# Reading a nanobody's interface with a bacterial replication initiation protein

The starting design is a nanobody that sits against a mostly helical surface of a bacterial replication initiation protein, using all three CDR loops and a little framework.

Target sequence: SSTYSIRMYELLQQFRSTGDRTIAIDDFRTMLAVEDKYQQFKDLNKMIIKPAIAELNEKSDLVVTVETIKKGRTVVALHFRFKEDKQIKMTI

Starting nanobody: EVQLVESGGGLVQPGGSLTLSCAASGSIFRIVLMAWYRQAPGKKRELVAGIINRGKALYMDSVKGRFTISRDNAKNSVYLQMNSLRAEDTAVYYCAASAQGPSGPLIRYWGQGTLVTVSS

Here is the predicted structure of the unmutated complex.
């Protein structure tokens, strides 16, 4: 659902001046209002994170990547990098 | 500071169409996203559609193919074309704008709402 893409867009735009942000998984769930959904990271990533990033890269003015940050085998945070898509105006 | 004024709500029969309008004024250059939300009686306010800086549209699943959000930059306005309306679309529709505040945090501004009633 595009609802998560819009919430992710708002989240990233709060940090547009730096172009990156590390967010703890629990904080991310709170910011997207999904505390009660997809308790395993694999499901959260498959159902929310990857589709929202793909939609933002397709439909928004942001170019977004994400990396996981782990403690042992457990994902504890997400590191988002993003920038404005003004550079894509370059002709192919 | 952003002000939003909605219009276009009304009574319409099932299967009918309606166009909602939202005019933005004030510090409009800070707006990064405009959206329509709706709130039916006894329900939480929910996102319906959003439009990001470059005019790309995003929709909740239940309205895809029936609703179209669009933007007219010359008029600083956003529209919601609603087709194939159903009783469950009955709600107060709110225009919203997410704008970057002077100190950094996003602020979501709201219009006053416009009532859409879908009834026989």
């Amino acid at each position: 659902s595009s609802t998560y893409s819009i919430r992710m867009y708002e989240l990233l735009q709060q940090f547009r001046s730096t172009g990156d942000r590390t967010i703890a998984i629990d904080d991310f769930r709170t910011m997207l209002a999904v505390e009660d959904k997809y308790q395993q990271f694999k499901d959260l990533n498959k159902m929310i994170i990857k589709p929202a990033i793909a939609e933002l890269n397709e439909k928004s003015d942001l170019v977004v990547t994400v990396e996981t940050i782990k403690k042992g085998r457990t994902v504890v945070a997400l590191h988002f990098r993003f920038k404005e898509d003004k550079q894509i105006k370059m002709t192919i | 500071e952003v002000q939003l004024v909605e219009s276009g709500g009304g009574l319409v029969q099932p299967g009918g169409s309606l166009t909602l309008s939202c005019a933005a004024s004030g510090s409009i250059f800070r707006i990064v996203l405009m959206a329509w939300y709706r709130q039916a009686p006894g329900k939480k306010r929910e996102l319906v559609a959003g439009i990001i800086n470059r005019g790309k549209a995003l929709y909740m699943d239940s309205v895809k193919g029936r609703f179209t959000i669009s933007r007219d930059n010359a008029k600083n306005s956003v529209y919601l074309q609603m087709n194939s309306l159903r009783a469950e679309d009955t709600a107060v529709y709110y225009c919203a704008a997410s704008a970057q505040g002077p100190s950094g945090p996003l602020i979501r501004y709201w219009g006053q709402g416009t009532l859409v009633t879908v009834s026989s």

Numbering runs sequentially along each chain and follows no antibody scheme. CDR1 rests on target Y9, E10 and Q13, while CDR3 meets target E10, Q14 and R16. CDR2 spans the target's S2, I6 and Y9 and its stretch from E55 to D61, and also reaches its D85. All structures here are computed models, and the outcomes drawn from them are predictions, not measurements.

## Trial 1

What do L33K, L58M and Y59H do together? They bring a large predicted loss. In the starting nanobody, L33 of CDR1 lies against target Y9 and E10. In CDR2, L58 touches target S2, I6, E55 and K59, and the Y59 backbone hydrogen-bonds to target S2. The variant cannot be placed reliably. Burying a lysine may be costly, but the three effects cannot be separated.

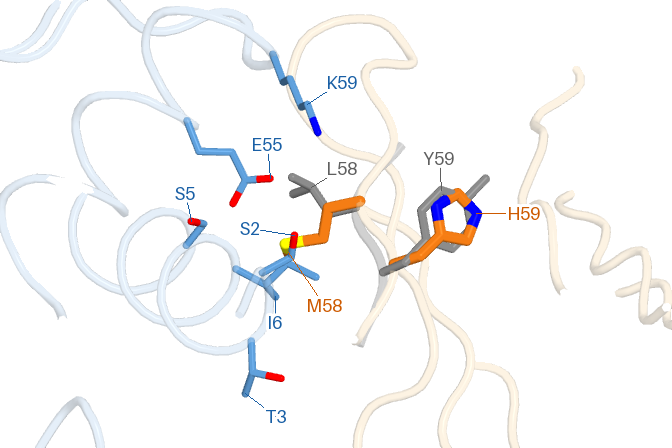
L58M and Y59H are overlaid on the earlier pose near target S2, I6, E55 and K59, with old side chains gray, new ones orange and target residues blue. Each close-up shows one of several predicted models, with close polar atoms joined by dashes; a bond that most other predictions lack is treated as absent in the text.

## Trial 2

How do N53P, S98L and L106I fare? The predicted effect is negative, and the pose becomes uncertain. In CDR3, S98 originally hydrogen-bonds to target E10 and L106 rests on target E10 and Q14, while N53 in CDR2 has no stable partner. Leucine cannot supply serine's hydroxyl, and proline could reshape CDR2.

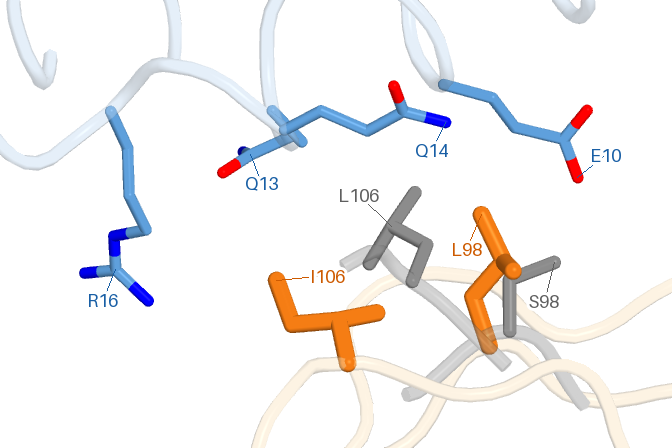
L106I and S98L are overlaid on the earlier pose near target E10 and Q14.

## Trial 3

What follows from L33F alone? A large predicted loss follows, with no dependable pose. Phenylalanine remains hydrophobic, so its broad, rigid ring probably fits poorly where leucine meets target Y9 and E10.

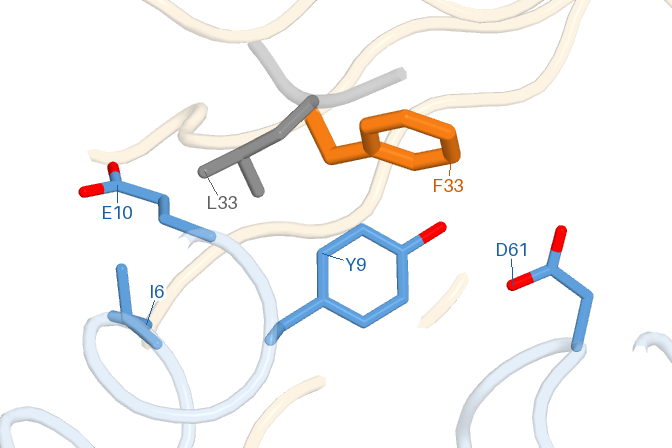
L33F appears with target I6, Y9 and E10.

## Trial 4

What about G50E, K56Q and S98D? Their predicted effect is strongly negative, and no convincing complex emerges. Beforehand, nanobody G50 grazes target I6, and K56 leans on target K59 and hydrogen-bonds to the target's E58 backbone. Glutamate may crowd the space beside that I6, while aspartate at 98 may repel target E10.

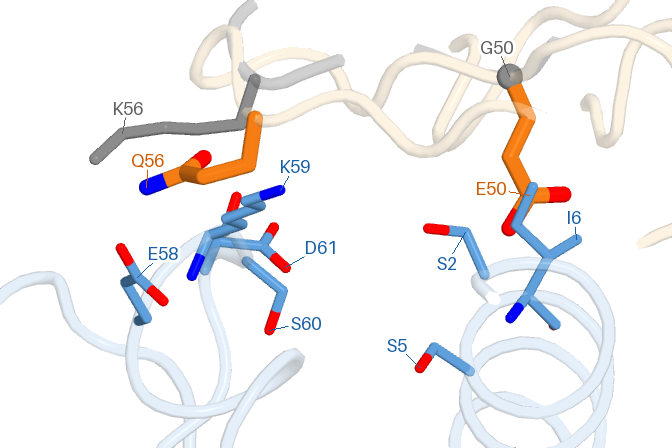
K56Q and G50E are overlaid on the earlier pose near target I6, E58 and K59.

## Trial 5

Does I28T in CDR1 matter? The prediction is about the same, so the starting design remains the running best. Neither side chain steadily touches the target, and the lost contact between nanobody V32 and target Q13 has no evident cost.

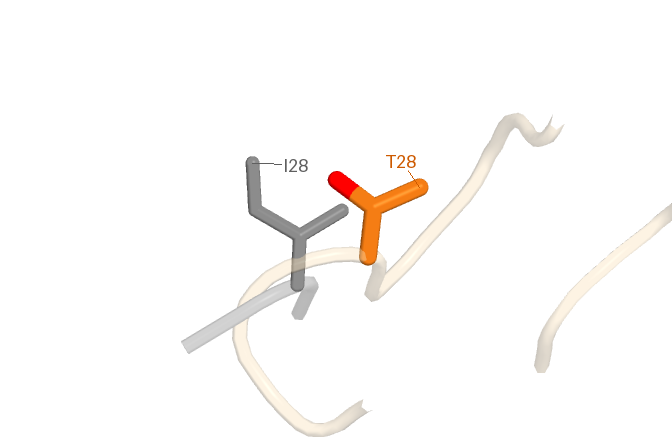
I28T is shown with no target residue close enough to draw.

## Trial 6

What does I52F do in CDR2? It yields a predicted gain and becomes the running best. Isoleucine contacts target Y9 and S60; phenylalanine keeps both and adds target L56 and K59. The ring plausibly fills the space between these helical segments more fully. Elsewhere, framework L47 trades target T3 for S2, and nanobody L33 leaves target E10.

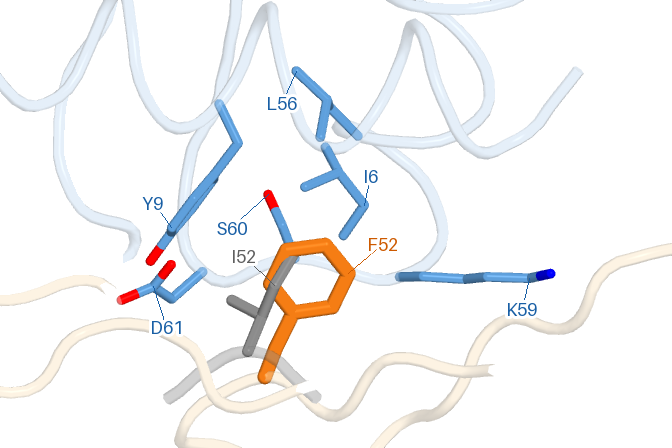
I52F appears among target Y9, L56, K59 and S60.

## Trial 7

How does I28T behave with F52 in place? Its predicted effect is neutral, and it is not kept. Position 28 still lacks a steady partner, and nanobody L33 regains target E10 without apparent benefit.

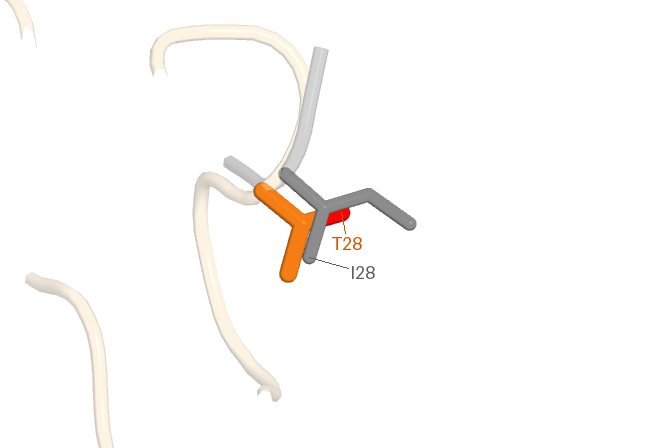
I28T is shown without target residues, none being within drawing range.

## Trial 8

What comes of L33D, A57L and G101Y? The predicted loss is large, and the pose is unresolved. In the running best, L33 nestles against target I6 and Y9, A57 of CDR2 brushes target K59, and G101 of CDR3 makes no lasting contact. Aspartate seems ill suited to that nonpolar patch, though the other mutations may contribute.

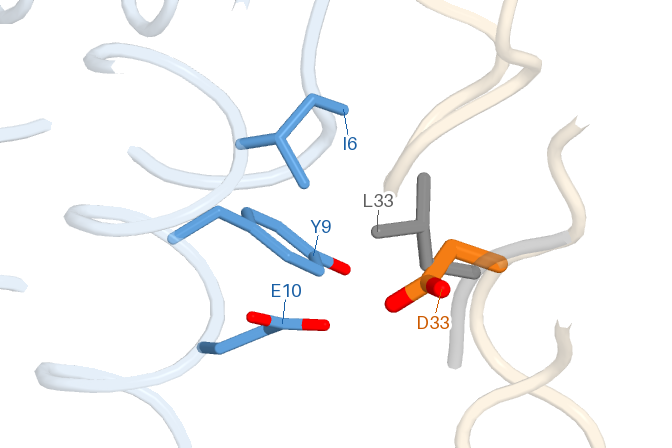
L33D is overlaid on the earlier pose near target I6, Y9 and E10.

## Trial 9

How does the design respond to P105Q and R108H in CDR3? It shows a predicted loss. Nanobody R108 forms a salt bridge with target E10, despite lying near the target's positive R7. Histidine touches and hydrogen-bonds to that glutamate but is usually uncharged, which may explain the loss. The new Q105 only skims target Q14.

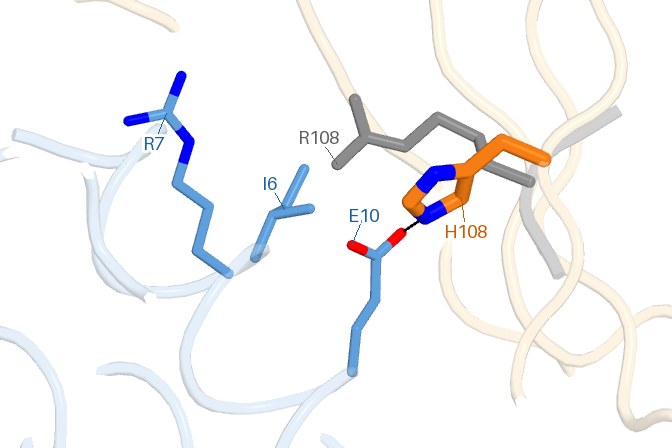
R108H appears with target I6, R7 and E10.

## Trial 10

What about Q100L and P105S in the same loop? The predicted effect is positive, and both join the running best. Nanobody Q100 touches and hydrogen-bonds to target R16. Leucine gives up the bond but lies against both target Q13 and R16, perhaps favoring the carbon portions of their side chains. Serine at 105 adds a glancing contact with target Q14, so the credit cannot be assigned to either alone.

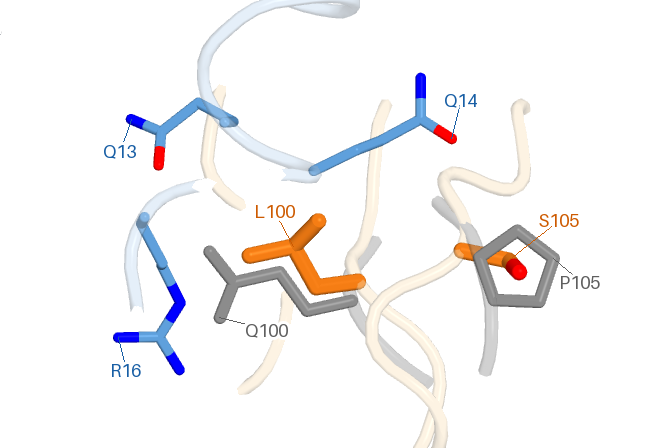
Q100L and P105S appear with target Q13, Q14 and R16.

## Trial 11

What is the effect of R54I in CDR2? The prediction hardly moves, and the running best stands. Arginine rests on target D61, while isoleucine touches target S60 too, and nanobody K56 regains its bond to the target's E58 backbone. A positive charge at 54 appears dispensable.

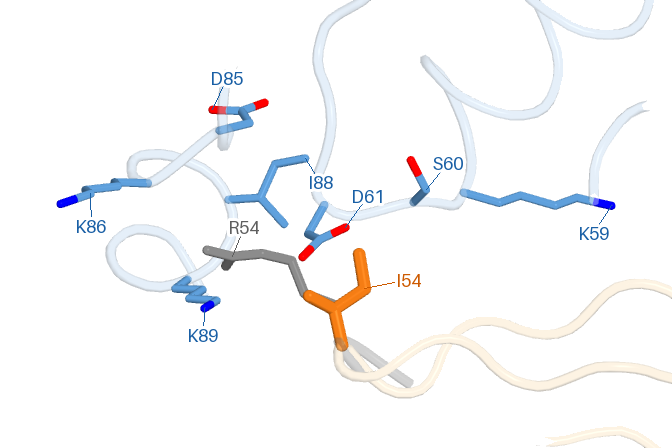
R54I appears near target S60, D61 and D85.

## Trial 12

Where do R54K, L106K and R108N lead? They lead to a large predicted loss, without a trustworthy pose. Lysine at 54 preserves the charge near target D61, but asparagine at 108 cannot make the salt bridge to target E10. Lysine at 106 also replaces the leucine covering target E10 and Q14. Disruption around that glutamate is a plausible cause.

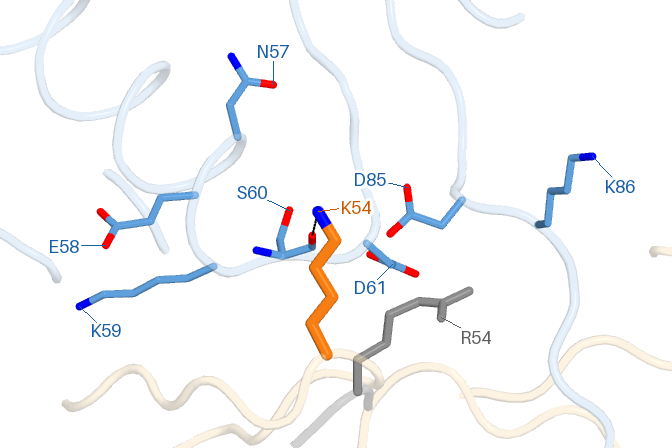
R54K appears near target S60, D61 and D85.

## Trial 13

What does S98R do by itself? The predicted effect is strongly negative, leaving the nanobody's placement unclear. Arginine might seem a natural partner for target E10, but serine already hydrogen-bonds to it at short range. Limited room would explain this result and fit the earlier losses involving leucine and aspartate.

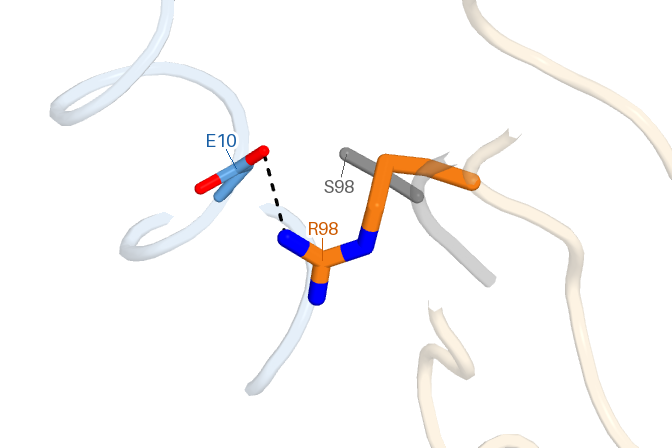
S98R appears beside target E10.

## Trial 14

How do V32I, R54I and K56R combine? They produce a predicted gain, and all enter the running best. Nanobody I32 keeps valine's packing against target Y9 and Q13, though a backbone hydrogen bond to that tyrosine disappears. Where R54 touches only target D61, I54 also reaches target S60, I88 and M90. Nanobody R56 stays on target K59 and adds a bond to the target's E58 backbone. The added hydrophobic contact may help, but R54I alone is neutral, so the gain seems to need one or both companions.

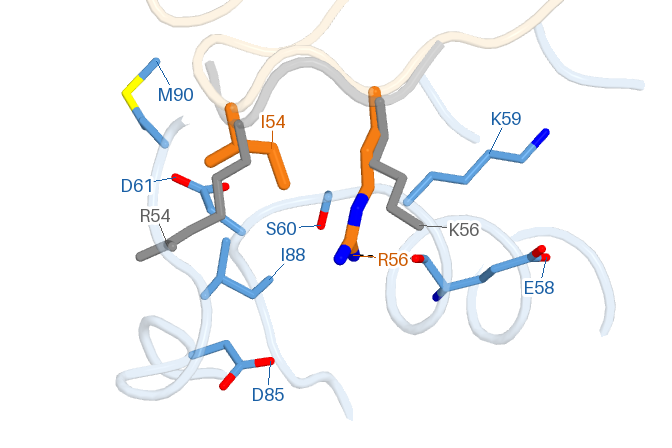
R54I and K56R appear with target E58, K59, S60, D61, I88 and M90.

## Trial 15

What happens with L33Y and A57H? A large predicted loss results, and no pose is well supported. In the running best, L33 fits against target I6 and Y9, and the A57 backbone hydrogen-bonds to target K59. Tyrosine may be too bulky, as phenylalanine seems to be, while histidine could disturb that bond.

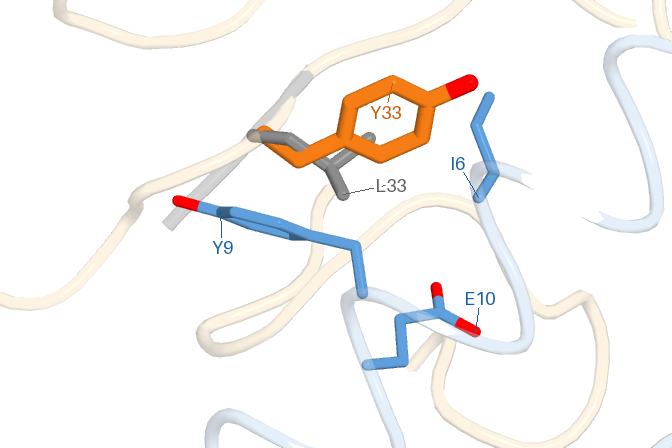
L33Y is overlaid on the earlier pose near target I6, Y9 and E10.

## Trial 16

What difference does F52Y make? Its predicted effect is strongly negative. The ring still meets target Y9, L56, K59 and S60, but the pose shifts and nanobody L58 loses target K59. The ring's contacts do not explain the loss. Possibly a site that accepts isoleucine and phenylalanine lacks room or a partner for the hydroxyl.

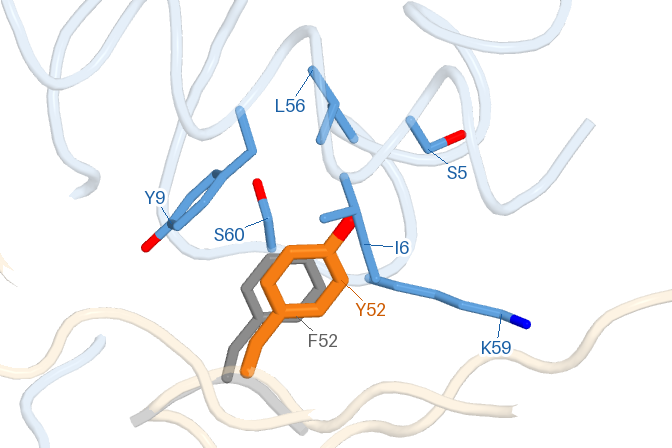
F52Y appears among target Y9, L56, K59 and S60.

## What this target wants

The best design overall comes from trial 14. It carries V32I, I52F, R54I, K56R, Q100L and P105S, with a large predicted gain over the start and a confidently modelled interface.

Final nanobody: EVQLVESGGGLVQPGGSLTLSCAASGSIFRIILMAWYRQAPGKKRELVAGIFNIGRALYMDSVKGRFTISRDNAKNSVYLQMNSLRAEDTAVYYCAASALGPSGSLIRYWGQGTLVTVSS

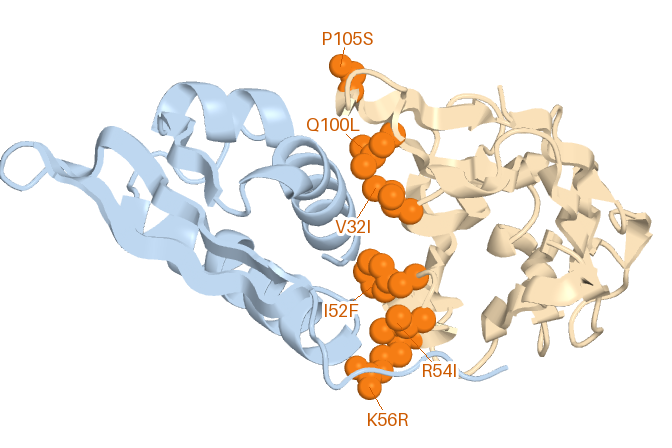
The final complex shows the target in pale blue and the nanobody in pale orange, with side chains that differ from the start as orange spheres.

The predictions favor a closely fitted hydrophobic center. Nanobody L33 covers target I6 and Y9, F52 bridges target Y9 and L56, and the nanobody's I32, L47 and L58 extend the patch. Of the retained mutations, only I52F shows a predicted gain alone. At the edges, the favored combinations put aliphatic I54 against target I88 and M90, aliphatic L100 along target Q13, Q14 and R16, and the hydrogen-bond donor R56 at the target's E58 backbone.

Around target E10, the predictions favor a small hydroxyl side chain at nanobody position 98, leucine at 106 and a positive arginine at 108. They disfavor aromatic rings at 33, tyrosine at 52 and bulk at 98. On the weaker evidence of combined mutations, they also argue against charge at 33 or 50 and against giving up the salt bridge at 108.